# Shaping a Minibinder Against POP5

The target was POP5 from Brassicaceae, a protein subunit of ribonucleases P and MRP, and the starting design was a 64-residue minibinder.

Target sequence: MVGFKNRYILIEVFLDPDKDLLGEGTPIILTKFNLSEAIKDSILVNFGECGLGSSLGSLEVKYVNPITKLCIVRSSRDDHRQVWSAMTLVRSIGNCPVILNLLYISGCIRACKATTLLCDKKKFEQQRKR

Starting binder sequence: SMSKEEILERIKKYMKDIDAAEYLRRAVERGYMSKATLQQLLEVFEEVYEKEKKRKGGENESSN

A model of the two together, with the target as the first chain:
Amino acid sequence: MVGFKNRYILIEVFLDPDKDLLGEGTPIILTKFNLSEAIKDSILVNFGECGLGSSLGSLEVKYVNPITKLCIVRSSRDDHRQVWSAMTLVRSIGNCPVILNLLYISGCIRACKATTLLCDKKKFEQQRKR
Amino acid sequence: SMSKEEILERIKKYMKDIDAAEYLRRAVERGYMSKATLQQLLEVFEEVYEKEKKRKGGENESSN
């Protein structure tokens, strides 16, 4: 009866959601590195050095789709609520204002990847219908 | 039951980063945040606060 030791968090990133604050500048290209740095900064600011220290060993951005902005982040089971809370509180990546929306959490990477593929498909179908 | 605004006000009491609080408020206004997400955030902050209070030795102050 051993539970999953990791959690995989699916998010959607909205780049530059308030154009009035930044004008119409080109948003950054979302990468594993810049997303990871933003998450770490948010954990530190909101939960302190203890929060960052406990989360850091298991924290990994597993997937970034730079077109659909869907991302998968791994954390430990014990820290996952703190990690996804910090992700919700990320307000910029690089110099680009953002909002991160949590879509799905699973202990199973396979389930998280399956959900990600469904969401990617829905976003592409919405684009075609326009 | 609590409104999104009431939940947000409680969350802000735990937040160390005022700029993050402002961004969260705007995300709520723009419709990016559900009440369920806000409630989960509040629960996490409450848990962290209680954990920090116990670690600082609040029990030792109560005992002689």

The site on the target included a helical surface bearing Val45, Asn46, Phe47, Arg81, Trp84, Ser85, Thr88 and Leu89. Strand residues such as Ile99 and loop residues such as Asp18 and Arg91 also contributed. The binder met this surface with its second and third helices and neighboring loops.

All structures and outcomes here were computed, so statements about binding are predictions with no measured affinity behind them. In each trial, a script made a mutation in the incumbent, the best design so far, and the variant was compared with it.

## The loop leading into helix 2

Trial 1 changed the binder's Asp17 to Glu. This loop aspartate lay against the target's Val45 and formed a salt bridge with its Arg91. The variant ranked level with the incumbent and was not kept. Glu17 preserved the bridge but left Val45. Elsewhere, binder Tyr23 gained a hydrogen bond to the backbone of target Val90, and binder Leu41 reached target Leu89 while binder Met15 lost it. These gains and losses may have offset one another.

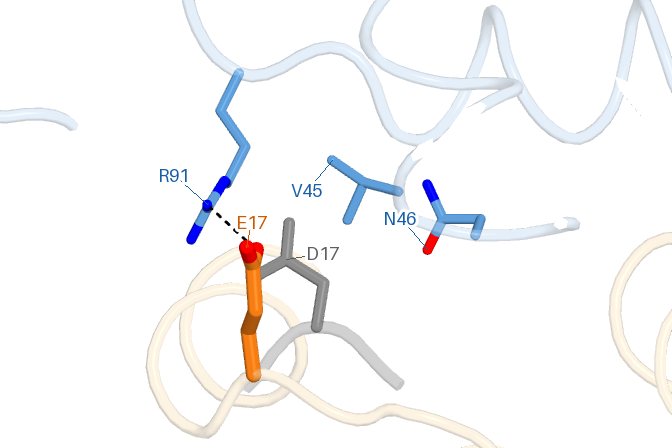
Binder Asp17 to Glu near target Val45, Asn46 and Arg91, with the old side chain in gray, the new one in orange and target residues in blue. In every panel, a dashed line is a polar contact in that particular model; the text counts only contacts that most of the models share.

Trial 2 changed Ala20 to Leu in binder helix 2, where the alanine only grazed the target's Asn46 and Arg91. The mutation was predicted to be harmless but no improvement, and alanine stayed. The variant could not be placed reliably on the target, so what the larger hydrophobic side chain touched remained unknown.

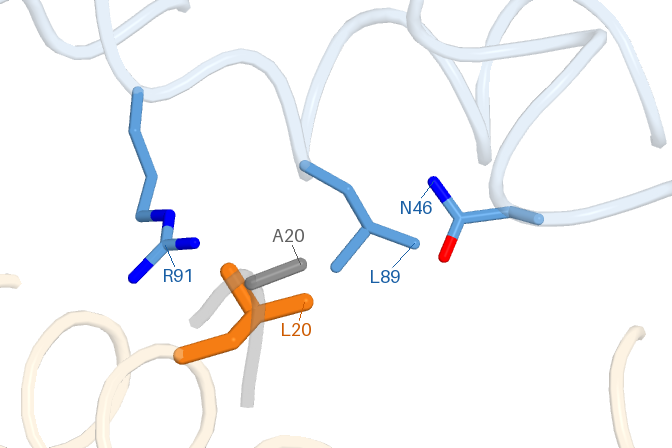
Binder Ala20 to Leu, shown with target Asn46, Leu89 and Arg91.

Trial 3 changed Lys16 to Ala, at a binder loop position with no consistent target contact. Predicted binding was essentially unchanged, and the incumbent stood. Alanine made no lasting contact either, which suggested that this side chain contributed little to the interface.

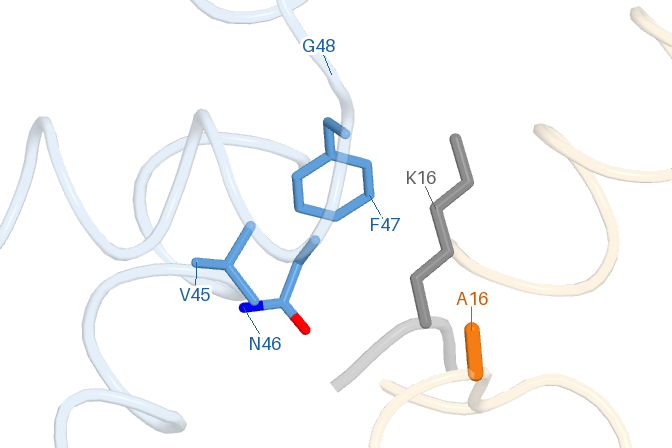
Binder Lys16 to Ala, shown with target Val45, Asn46, Phe47 and Gly48.

Trial 4 changed the binder's Ala20 to Val, replacing the methyl group at the edge of target Asn46 and Arg91 with a branched side chain. It ranked about even with the incumbent and was set aside. Its placement was again uncertain, but neither hydrophobic replacement had offered an advantage beside these polar residues.

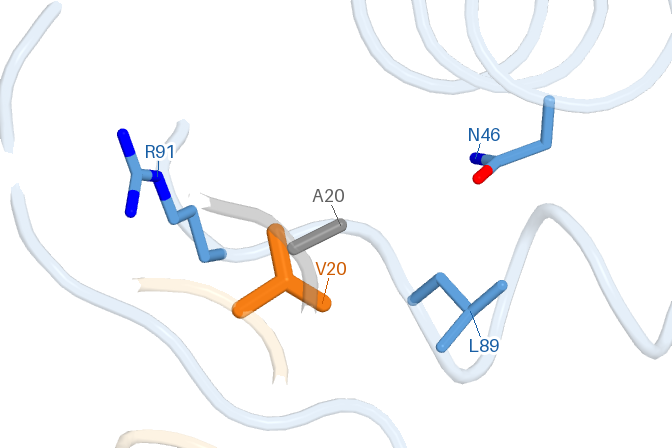
Binder Ala20 to Val beside target Asn46, Leu89 and Arg91.

## Charged contacts and the face of helix 3

Trial 5 changed Gln40 to Glu in binder helix 3, where the glutamine rested on the target's Trp84. This mutation was predicted to improve binding, and the variant became the incumbent. Glu40 kept the tryptophan contact and added a salt bridge to target Arg81, which already paired with binder Glu43 and Glu47. Glutamate is nearly the same shape as glutamine, so it probably supplied a complementary charge without disturbing the packing.

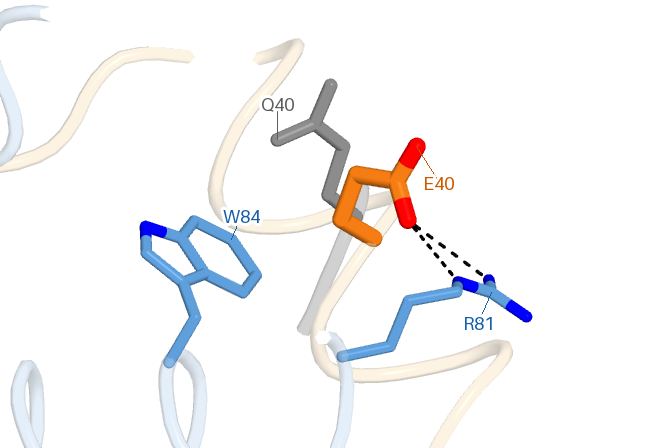
Binder Gln40 to Glu, shown with target Arg81 and Trp84.

Trial 6 changed Arg30 to Met in binder helix 2. In the incumbent, this arginine lay against the target's Asp18 and formed a salt bridge with it. The variant ranked far lower and was discarded. No dependable model of its complex emerged, but methionine is long like arginine and lacks its charge, so loss of the ion pair was a likely cause.

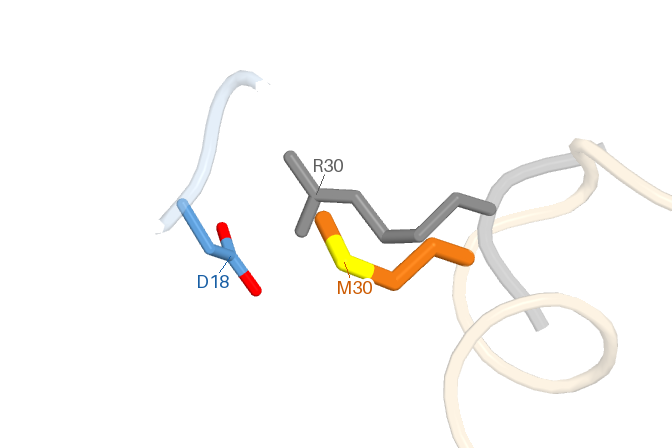
Binder Arg30 to Met beside target Asp18.

Trial 7 changed the binder's Asp17 to Arg, at the loop position touching target Val45 and paired with target Arg91. The mutation was predicted to impair binding severely, so aspartate was retained. The variant's binding geometry was unresolved. Reversing the charge would remove the salt bridge and put a long, positive side chain near another, which plausibly accounted for the drop.

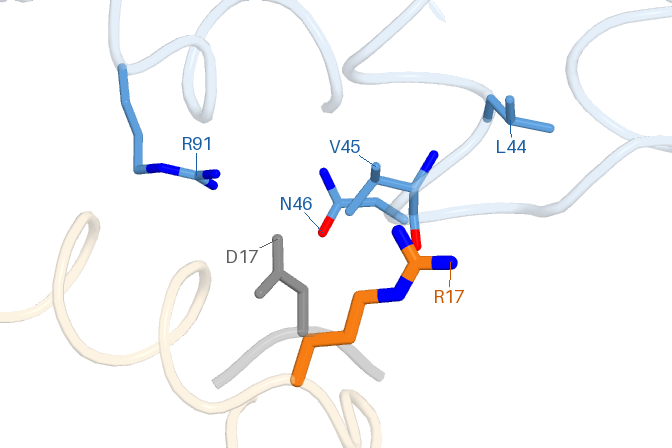
Binder Asp17 to Arg, laid onto the earlier design's pose, with target Leu44, Val45, Asn46 and Arg91.

Trial 8 changed Leu41 to Tyr in binder helix 3, where the leucine sat against the target's Trp84 and Ser85. Tyrosine was predicted to be very harmful and was not carried forward. Its contacts could not be established. A rigid ring tipped with a hydroxyl may have been too large or too polar for the space that leucine filled.

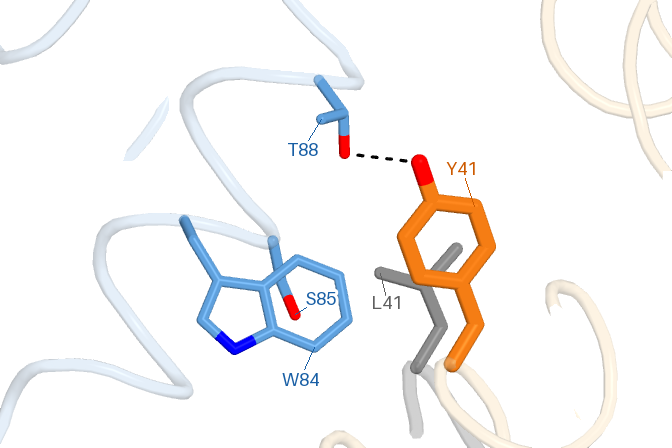
Binder Leu41 to Tyr, shown with target Trp84, Ser85 and Thr88.

Trial 9 changed Thr37 to Phe, one turn earlier on the same binder helix. The threonine also touched the target's Trp84. This variant ranked well below the incumbent, which remained in place, and it yielded no trustworthy pose. Aromatic rings can pack favorably together, but here the phenyl ring may have lacked room to settle beside the tryptophan.

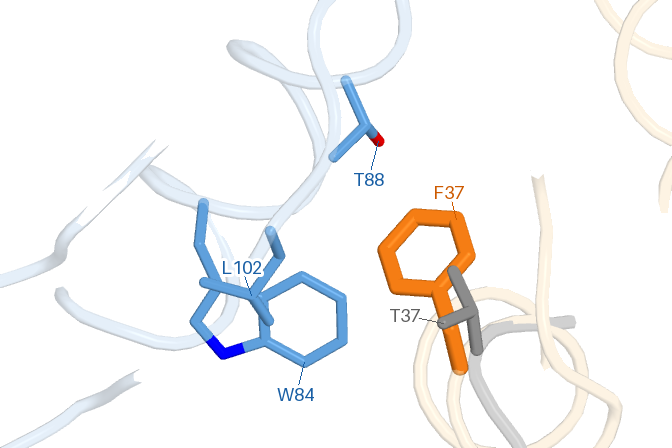
Binder Thr37 to Phe near target Trp84, Thr88 and Leu102.

Trial 10 changed Val48 to Phe, farther along binder helix 3, where the valine contacted the target's Phe47. The mutation was predicted to be neutral, and valine stayed. Phe48 kept that contact and extended to target Gly51 and Gln82, while binder Tyr49 gained a hydrogen bond to the backbone of target Asn46. However, binder Asp17 lost target Val45, and binder Tyr23 lost target Leu89. The ring apparently fitted, but with costs elsewhere in the interface.

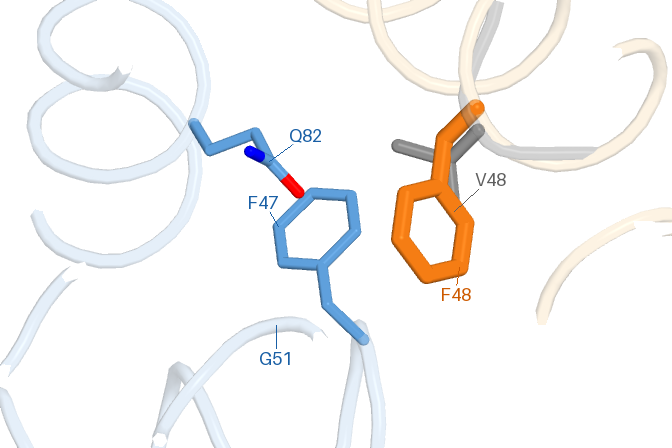
Binder Val48 to Phe, shown with target Phe47, Gly51 and Gln82.

## Around Asn46, Trp84 and Leu89

Trial 11 repeated Ala20 to Val, now in the binder carrying Glu40. The alanine still only brushed the target's Asn46 and Arg91. This time the variant ranked lower and was dropped. With no reliable structure, the difference from trial 4 went unexplained, although valine's hydrophobic bulk may have been a marginal fit near these polar groups.

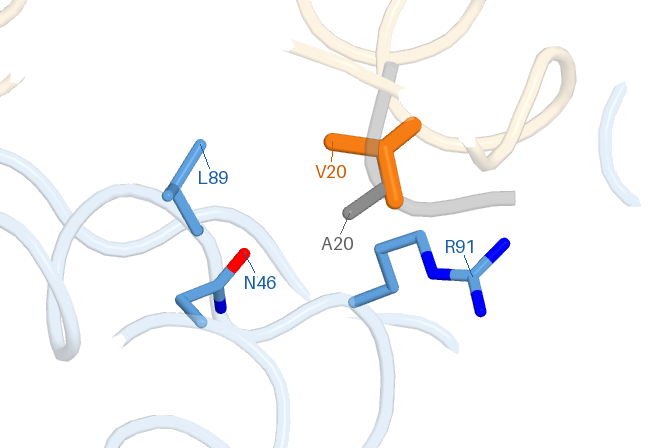
Binder Ala20 to Val, with target Asn46, Leu89 and Arg91 drawn.

Trial 12 changed the binder's Thr37 to Glu, at the helix 3 position resting on target Trp84. The mutation was predicted to be helpful and entered the incumbent alongside Glu40. Glu37 stayed against the tryptophan without forming a salt bridge, and binder Leu41 gained contact with target Leu89. Glutamate suits a helix better than threonine and is more flexible than phenylalanine, so it may have let the helix seat more closely. The contacts alone did not settle the cause.

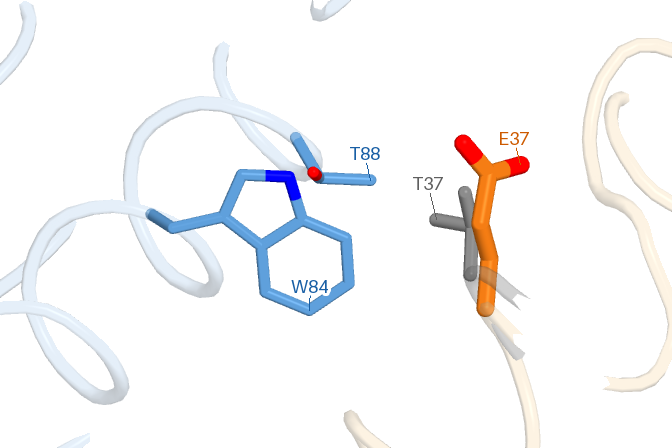
Binder Thr37 to Glu beside target Trp84 and Thr88.

Trial 13 changed Met15 to Tyr in the binder loop, where the methionine made only slight contact with the target's Asn46 and Leu89. A large loss of binding was predicted, and methionine was kept. The variant had no well-defined position on the target. Such slight contacts hardly explained the loss, but the stiff ring could have crowded the interface or disturbed the binder's own packing.

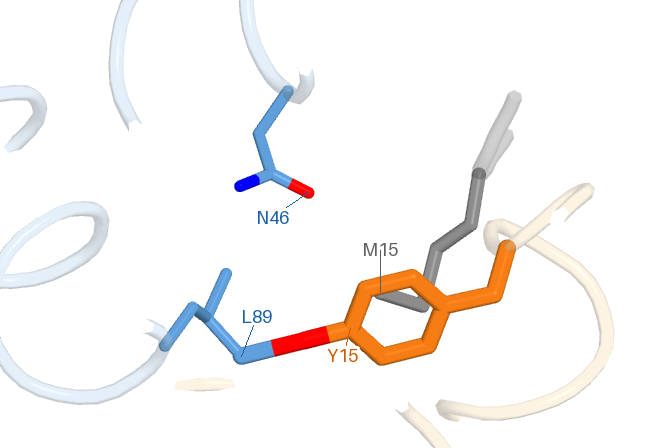
Binder Met15 to Tyr, shown with target Asn46 and Leu89.

Trial 14 repeated Asp17 to Glu, now in the binder carrying Glu37 and Glu40. Here the aspartate touched target Val45 but no longer bridged to target Arg91. The variant ranked far below the incumbent and was discarded, with no credible pose to inspect. In trial 1, glutamate had given up Val45 but held Arg91, so the extra length may have been tolerable only while that bridge was available. A mutation's predicted effect could evidently depend on the rest of the design.

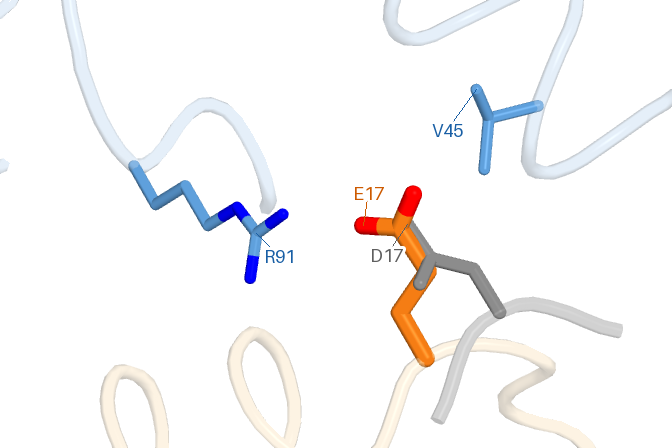
Binder Asp17 to Glu near target Val45 and Arg91.

Trial 15 changed Tyr23 to Ala in binder helix 2, where the ring lay across the target's Leu89 and Arg91. The mutation was predicted to impair binding, and tyrosine remained. Ala23 still touched Arg91 but could not reach Leu89. Binder Tyr32 also lost target Pro17, and binder Val44 lost target Ser85. The ring probably both covered the leucine and helped steady the wider interface.

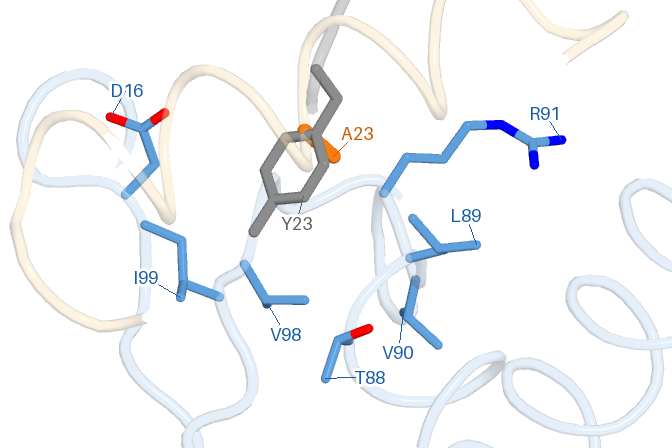
Binder Tyr23 to Ala, shown with target Asp16, Thr88, Leu89, Val90, Arg91, Val98 and Ile99.

Trial 16 changed the binder's Ala20 to Ser, at the helix 2 position just within reach of target Asn46 and Arg91. The variant ranked much higher and became the incumbent. Ser20 formed a hydrogen bond to Asn46. Binder Asp19 also came to rest against Arg91, although binder Tyr32 lost target Pro17. Unlike leucine or valine, serine offered a polar partner to the asparagine while adding little bulk, which was the likely source of the gain.

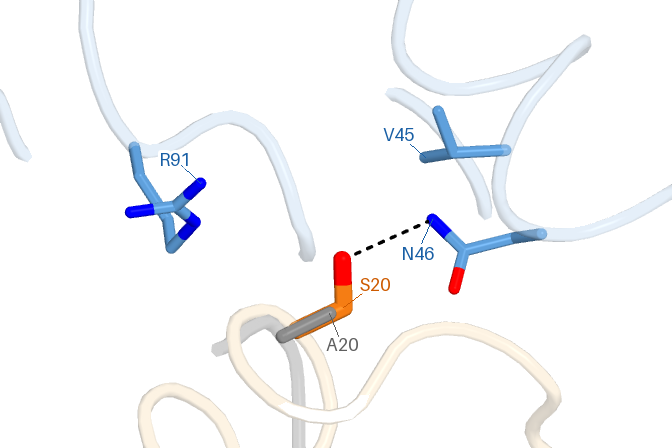
Binder Ala20 to Ser, shown with target Val45, Asn46 and Arg91.

## The interface as a whole

The best design combined Gln40 to Glu, Thr37 to Glu and Ala20 to Ser. It ranked far above the starting binder, and its interface was predicted with confidence.

Final binder sequence: SMSKEEILERIKKYMKDIDSAEYLRRAVERGYMSKAELQELLEVFEEVYEKEKKRKGGENESSN

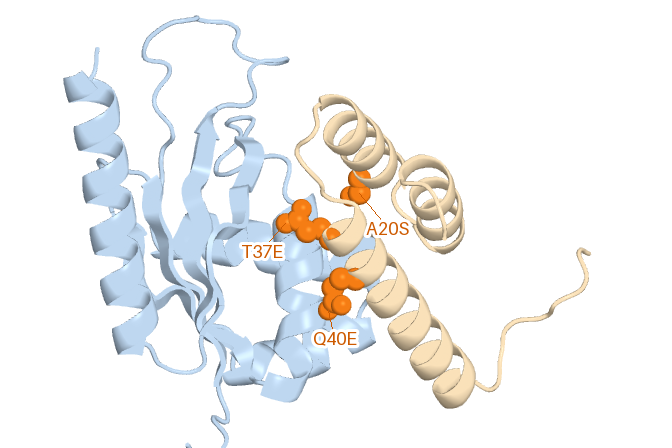
The final complex, with the target in pale blue, the binder in pale orange and side chains that differ from the start as orange spheres.

The predictions favored a hydrophobic center with well-matched polar residues around it. Binder Met15, Tyr23, Leu24 and Phe45 covered target Leu89, while binder Val44, Phe45 and Val48 met target Phe47. Of these, Tyr23 and Met15 were each preferred to the replacement tried, and position 48 accepted a larger ring without benefit.

Around that center, the models favored glutamates at binder positions 40, 43 and 47 facing target Arg81, though only position 40 was tested. They also preferred Glu37 against target Trp84, a positive Arg30 opposite target Asp18, a short Asp17 beside target Val45, and a small hydrogen-bonding serine at position 20 for target Asn46.

The predictions argued against aromatic rings at binder positions 15, 37 and 41, hydrophobic enlargement at 20, and longer or positive side chains at 17. They likewise disfavored removing the ring at 23 or the charge at 30.